# Side-chain changes in a minibinder against a DUF2247 protein

A cysteine at the end of a helix, just where the chain turns into a loop, marks this site on a DUF2247 family protein from Bacillota. Hydrophobic and acidic side chains lie nearby. The binder has 81 residues and faces the site with its second and fourth helices. All structures and binding effects here come from computation, with no measurement behind them.

Target sequence, possibly one domain of the protein: MKYNIMLSYDYIAKKIEITWYDIKYAIERNLISPVVAIERAIAELSEKDECSQEIIDLACLRPEEPIKQHLDKVINFNISYDDDIVIDKWLYLILDWLFYNKDEFEDPLGLVEQIYADFDYPQQISGFVRYMPSDEPDCGSLELNEKRMYDKWEKYLTKQKKKFCKKR

Starting binder: QSEAEEELELAKEAVEKLSELVKNDPNSKFSAKFLSKMRKLFSEREVIKDLNDPESREMFVKLFRVIENIHSFAIKRAKKQ

The predicted pose of the binder on its target:
Amino acid sequence: MKYNIMLSYDYIAKKIEITWYDIKYAIERNLISPVVAIERAIAELSEKDECSQEIIDLACLRPEEPIKQHLDKVINFNISYDDDIVIDKWLYLILDWLFYNKDEFEDPLGLVEQIYADFDYPQQISGFVRYMPSDEPDCGSLELNEKRMYDKWEKYLTKQKKKFCKKR
Amino acid sequence: QSEAEEELELAKEAVEKLSELVKNDPNSKFSAKFLSKMRKLFSEREVIKDLNDPESREMFVKLFRVIENIHSFAIKRAKKQ
């Protein structure tokens, strides 16, 4: 991953509900480490009363062992998956992590520009991409215009959090 | 067999060490349910009989590796601080 952004399973699980398909998608695109899948399998063993062999097989893997065949065994193929929704989930998670960790970086808005390009220019975040035109009046200073972009970024995160709210 | 008994004793020690690490880590998501299942499995004498069965031995090795992964991830979390 080029942005030095490392999403842990603990972080992901706090924010939204994800599926095994979401995890496989992200691992295949190098958005997360295979360790995330191992950590999720361990969490399922501790949280659920039922203990499937496929989850045990995942939970016992070393990080260097092949994982693809094990992921294919835990995905529910009776469900239809929408890759656009999967992409939106990972975009949200990465931008959420960056927003709350932005003080660790020299130029957080520059990282937003890179994420924008890597996710194929999603219109839903264009309002806080620094090089994109604005239809709104100039706020009168660089600092105020920048604050408006951070406000839009936070607004996006709030919207996506509601969209991905866990269901029971 | 002597090797099976030695592996069981090492697994018991690992469960005990893991229980202490989980107790001292308030952010641990690995719960008492899994640790209780492991303690029950290792405390029952049927584990020795199952270790002579190839499928039972394979399951025991997998569960031991899960314990090692939990320990490894706990160490990594401690170093992050």

Each design makes one change to the current lead, the best binder so far, and is compared with it.

## Alanine in place of Arg65

Q: What happens when this long side chain on binder helix 4 is trimmed?

A: Predicted affinity is lower. Arginine rests against the target's Cys60, hydrogen-bonds to its backbone and pairs with target Glu65, although it also lies against the like-charged target Arg62. The alanine design has no reliable pose, which suggests that the lost attractions outweigh any relief from repulsion.

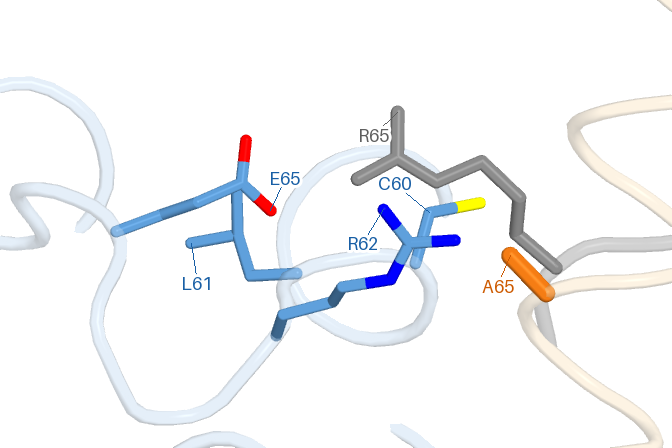
Alanine in place of binder Arg65 near target Cys60, Arg62 and Glu65, with the old side chain gray, the new one orange and target residues blue. Throughout, dashed lines are the polar contacts of just the one model drawn; the text follows the consensus of the predictions, so the two can differ.

## Aspartate in place of Asn69

Q: Can an acid replace this amide on binder helix 4?

A: The change is predicted to be severely damaging. Asparagine hydrogen-bonds to the backbone of target Ala59 and Leu61, whereas the aspartate design cannot be placed with confidence. Aspartate has a similar shape but no side-chain donor, and its charge would probably repel backbone carbonyls.

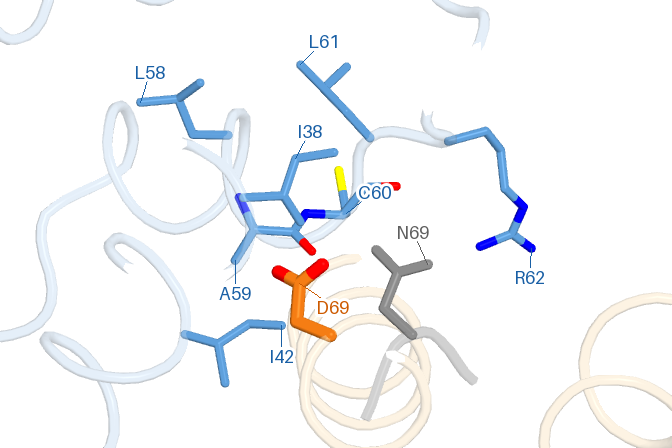
Aspartate in place of Asn69, overlaid on the earlier pose near target Ala59, Cys60 and Leu61.

## Asparagine in place of Lys62

Q: How does a short, neutral side chain fare here on binder helix 4?

A: It comes out behind in the prediction. Lysine lays its stem against target Ile56 and Cys60 and forms a salt bridge with Asp57. Asparagine lacks both the reach and the charge, which may explain why its design has no dependable pose.

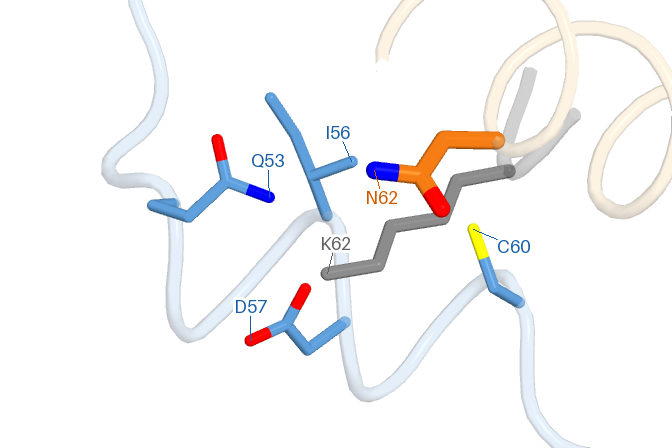
Asparagine in place of Lys62, beside target Ile56, Asp57 and Cys60.

## Tyrosine in place of Lys37

Q: What does an aromatic ring do here on binder helix 2?

A: It is predicted to be tolerated, with little difference either way. Lysine's hydrogen bond to the backbone of target Asp49 gives way to glancing contact with Asp49 and Cys51, and binder Lys62 loses touch with Ile56. That hydrogen bond appears dispensable. The starting binder remains the current lead.

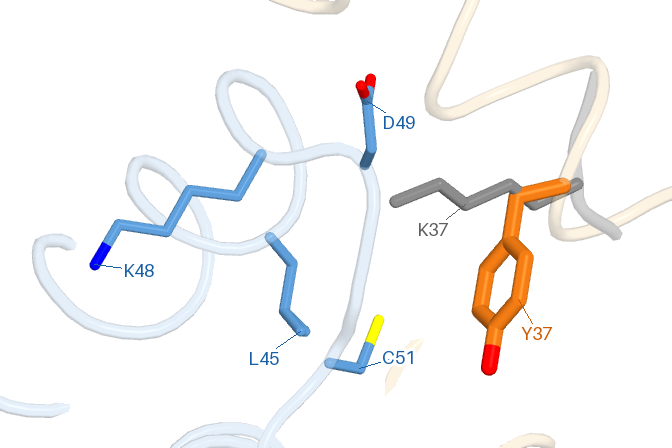
Tyrosine in place of Lys37, beside target Asp49 and Cys51.

## Leucine in place of Lys62

Q: How does a hydrophobic side chain fare at binder position 62?

A: Predicted affinity is much lower, and the pose becomes uncertain. Leucine could in principle cover target Ile56 and Cys60 as lysine does, but it offers Asp57 no charged partner. Nonpolar contact alone seems insufficient.

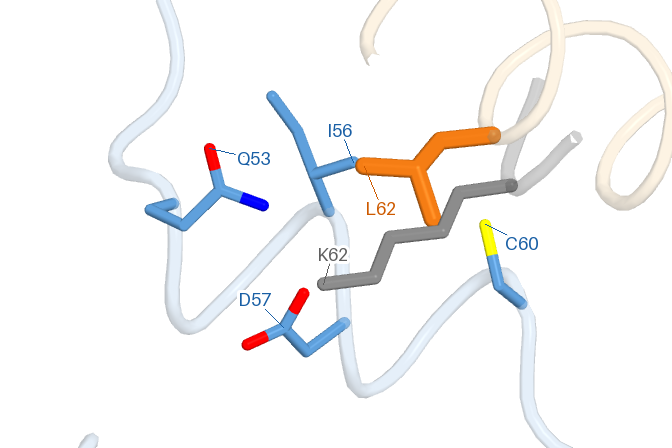
Leucine in place of Lys62, near target Ile56, Asp57 and Cys60.

## Alanine in place of Ile70

Q: What follows from shrinking this hydrophobic residue on binder helix 4?

A: The design is superior by the score and becomes the current lead. Alanine still touches target Ile42, as isoleucine does. Binder Leu41 now meets Cys51, and Leu63 takes over from Met59 against Ile56, while Ser31 loses its hydrogen bond to the Ser46 backbone and Lys33 its salt bridge with Asp49. These exchanges do not clearly explain the gain, though alanine generally suits helices better than isoleucine, which branches next to the backbone.

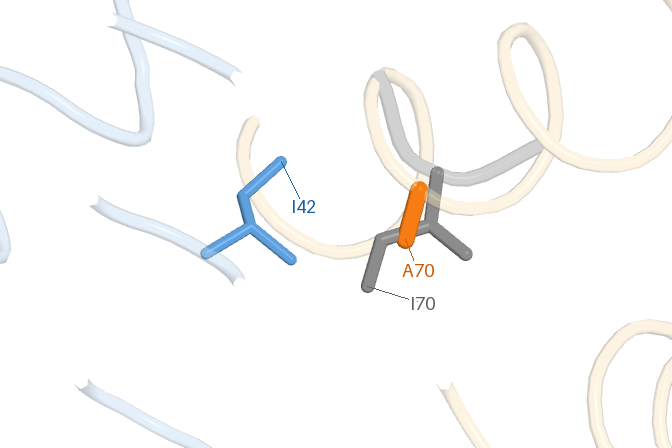
Alanine in place of Ile70, facing target Ile42.

## Isoleucine in place of Asn69

Q: With Ala70 carried forward, can binder position 69 be nonpolar?

A: This design comes out far behind in the prediction, without a trustworthy pose. Isoleucine cannot supply asparagine's hydrogen bonds to target Ala59 and Leu61, and probably leaves their backbone groups covered but unpaired.

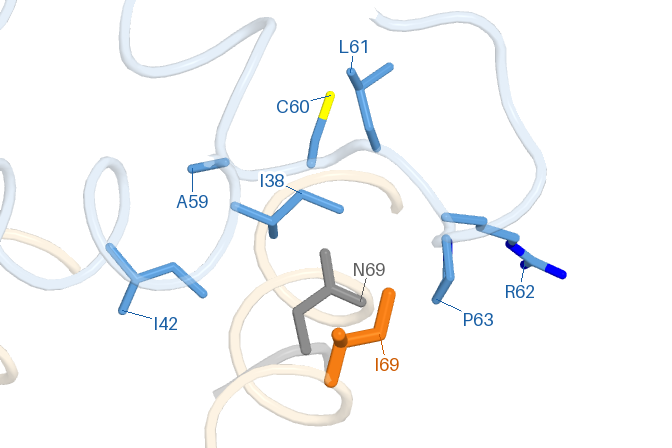
Isoleucine in place of Asn69, overlaid on the earlier pose near target Ala59, Leu61 and Pro63.

## Tryptophan in place of Lys62

Q: What does a large ring do at binder position 62?

A: Tryptophan is predicted to be very damaging. In the current lead, lysine pairs with target Asp57 and leans on Cys60; with tryptophan, no convincing pose emerges. Extra surface apparently cannot make up for the missing charge.

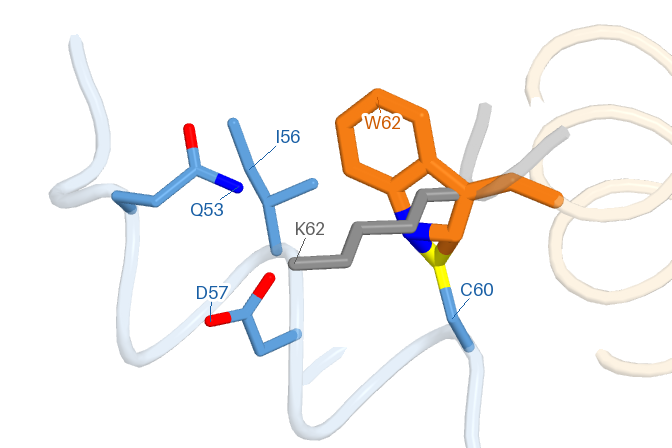
Tryptophan in place of Lys62, near target Asp57 and Cys60.

## Glycine in place of Phe34

Q: What happens when this side chain on binder helix 2 is removed?

A: The design is far inferior by the score. Phenylalanine covers target Ile42 and Ser46, while glycine only grazes Ser46. Binder Ala70 and Leu63 also lose Ile42 and Ile56, and Lys37 shifts its backbone hydrogen bond from Lys48 to Glu47. New contacts from binder Lys29 to Asp10 and Met38 to Leu45 do not compensate. Lost hydrophobic cover and a looser helix are both plausible causes.

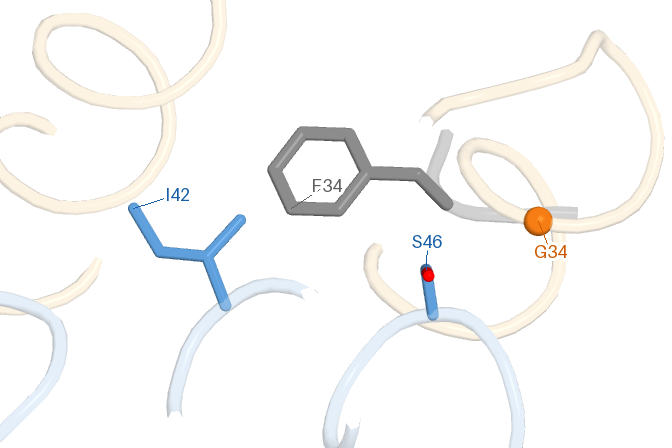
Glycine in place of Phe34, opposite target Ile42 and Ser46.

## Threonine in place of Asn69

Q: How does a small hydroxyl-bearing residue fare at binder position 69?

A: Predicted affinity is far lower, and the placement is unresolved. Threonine can hydrogen-bond, but it is shorter than asparagine and probably cannot bridge the backbone of target Ala59 and Leu61. The geometry of the amide seems to matter as well as its polarity.

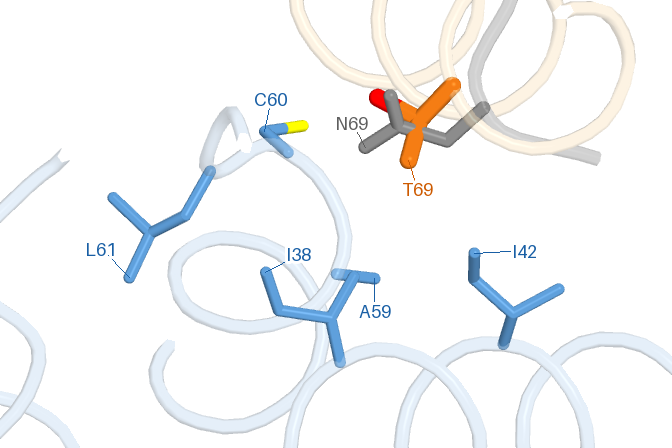
Threonine in place of Asn69, near target Ala59, Cys60 and Leu61.

## Arginine in place of Lys37

Q: What does exchanging one base for another do at binder position 37?

A: The design comes out about level in the prediction and is not carried forward. Lysine hydrogen-bonds to the backbone of target Lys48 and Asp49. Arginine bonds to that of Ser46 and Lys48, rests on Ser46 and forms a salt bridge with Asp49. These contacts bring no clear gain, perhaps because water competes for them.

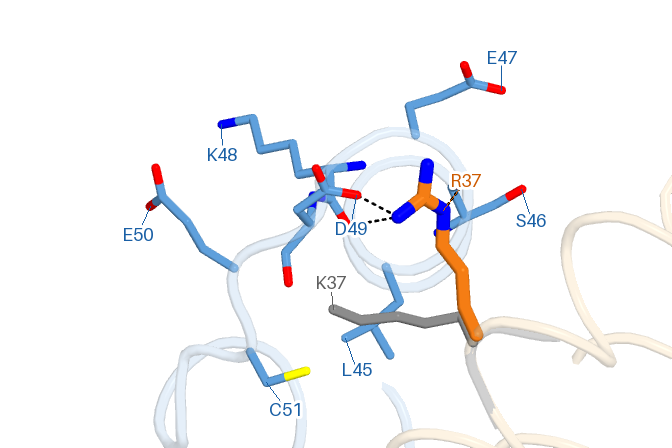
Arginine in place of Lys37, beside target Ser46, Lys48 and Asp49.

## Tyrosine in place of Arg65

Q: Can an aromatic side chain serve at binder position 65?

A: The change is predicted to be highly damaging, leaving no firm pose. Arginine contacts target Cys60 and its backbone and pairs with target Glu65. Tyrosine is large but neutral and rigid. Taken with the alanine result, this suggests that reach, flexibility and charge matter more than bulk.

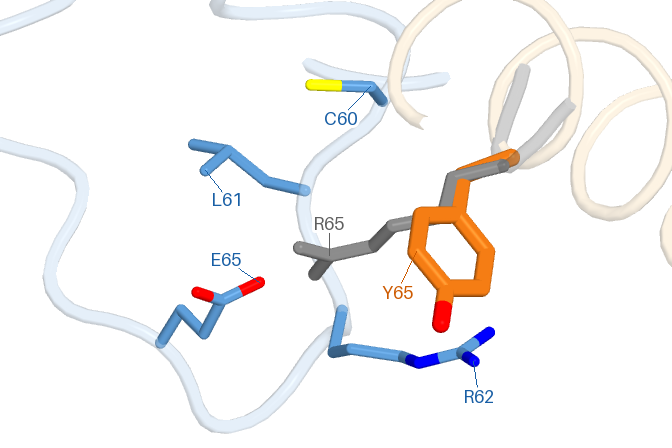
Tyrosine in place of binder Arg65, near target Cys60, Arg62 and Glu65.

## Methionine in place of Lys62

Q: How does a long, flexible, uncharged residue fare at binder position 62?

A: It is markedly inferior by the score, with an uncertain pose. Methionine resembles the lysine stem that lies on target Cys60, but cannot form the salt bridge with Asp57. Every replacement tried here removes the positive charge, making that the likeliest shared cause.

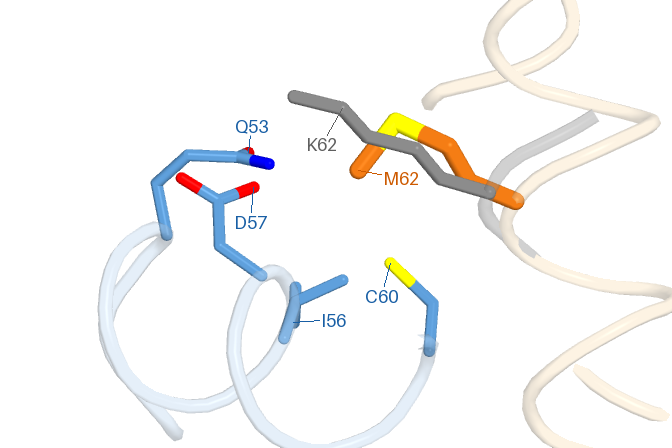
Methionine in place of Lys62, near target Asp57 and Cys60.

## Glutamine in place of Phe34

Q: What does a polar side chain do at binder position 34?

A: Predicted affinity is lower. Glutamine keeps phenylalanine's contact with target Ser46 but not with Ile42, which binder Ala70 also loses. The penalty is milder than with glycine, consistent with a side chain that partly fills the space and better preserves the helix.

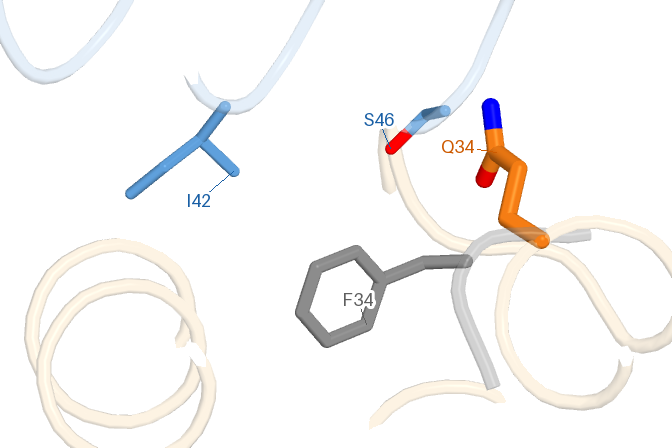
Glutamine in place of Phe34, opposite target Ile42 and Ser46.

## Leucine in place of Ala70

Q: What happens when binder position 70 grows again?

A: Leucine is predicted to be advantageous and joins the current lead. Like alanine, it touches target Ile42. Binder Phe30 gains contact with Asp10 and Glu39, and Lys37 bonds to the Leu45 backbone, while Leu41, Leu63 and Phe73 lose Cys51, Ile56 and Ile42, respectively. Size alone cannot explain the order of isoleucine, alanine and leucine. Leucine may combine hydrophobic reach with a shape that suits the helix.

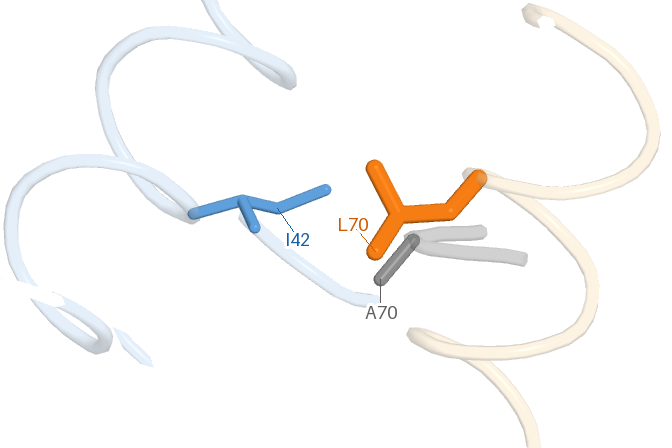
Leucine in place of Ala70, facing target Ile42.

## Glutamine in place of Arg77

Q: What follows from neutralizing this residue near the end of binder helix 4?

A: The design falls far behind in the prediction. Arginine forms a salt bridge with target Glu39, and the glutamine design has no well-defined pose. The charge pair may hold this end of the helix against the target.

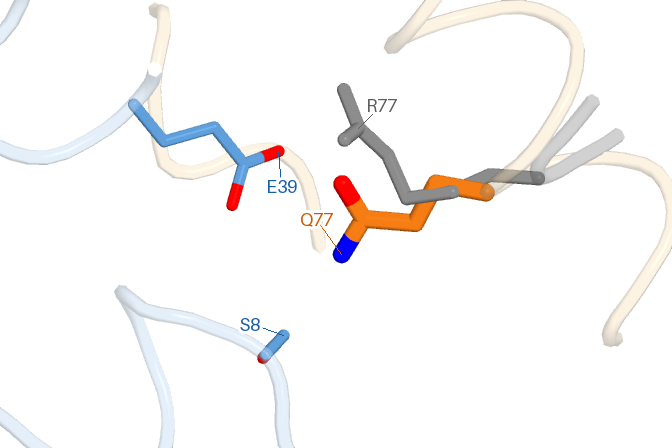
Glutamine in place of Arg77, overlaid on the earlier pose near target Ser8 and Glu39.

## Glutamine in place of Lys76

Q: What follows from neutralizing the neighboring lysine on binder helix 4?

A: Predicted affinity is higher, and this design becomes the current lead. Neither lysine nor glutamine makes lasting contact with the target. Binder Phe30 leaves Glu39 and Ile42 for Ala13 and Glu47, and gains a backbone hydrogen bond with Asp10. The effect seems indirect, and the contacts do not reveal its cause.

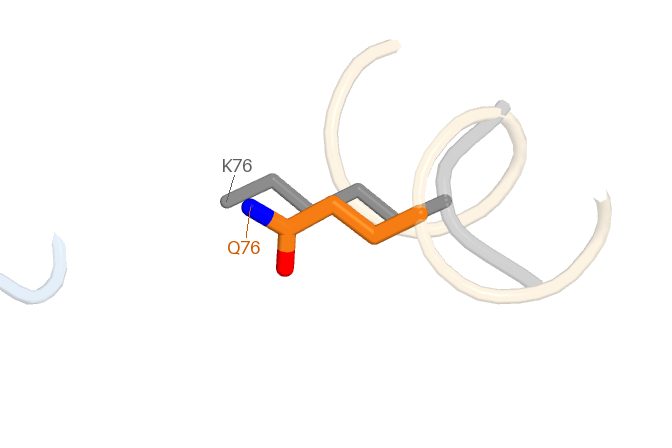
Glutamine in place of Lys76, with no target residue close enough to be drawn.

## What this target wants from a binder

The best design overall differs from the start by leucine in place of Ile70 and glutamine in place of Lys76. It comes out far ahead of the start in the prediction, with a confidently modelled interface.

Final binder: QSEAEEELELAKEAVEKLSELVKNDPNSKFSAKFLSKMRKLFSEREVIKDLNDPESREMFVKLFRVIENLHSFAIQRAKKQ

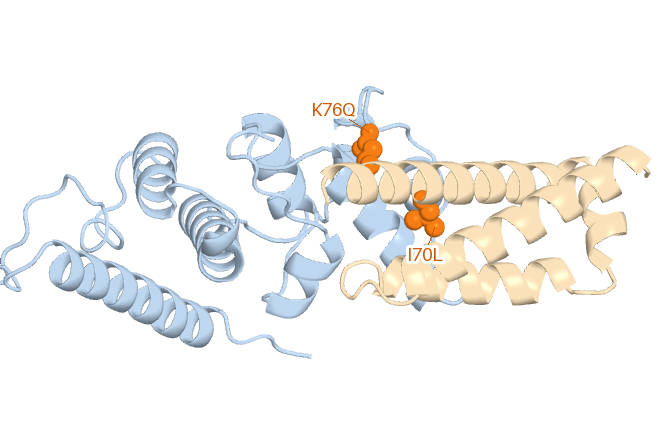
The whole final complex, with the target pale blue, the binder pale orange and the side chains that differ from the start as orange spheres.

The predictions favor keeping the polar residues of binder helix 4: Asn69 for the backbone of target Ala59 and Leu61, Lys62 for Asp57, and Arg77 for Glu39. Binder Arg65 also outperforms both its replacements, although its only steady contact in the final model is with Cys60.

They also favor hydrophobic cover for target Ile42, supplied by binder Phe34 and Leu70. Binder Phe30, Val66 and Phe73 contribute further packing, but these positions are untested. Binder position 37 accepts lysine, arginine or tyrosine about equally, and glutamine is preferred to lysine at position 76.

On this evidence, the changes to avoid are removing the positive charge at binder positions 62, 65 or 77, swapping Asn69 for an acidic, nonpolar or shorter residue, and giving up the ring of Phe34 for glycine or a polar side chain.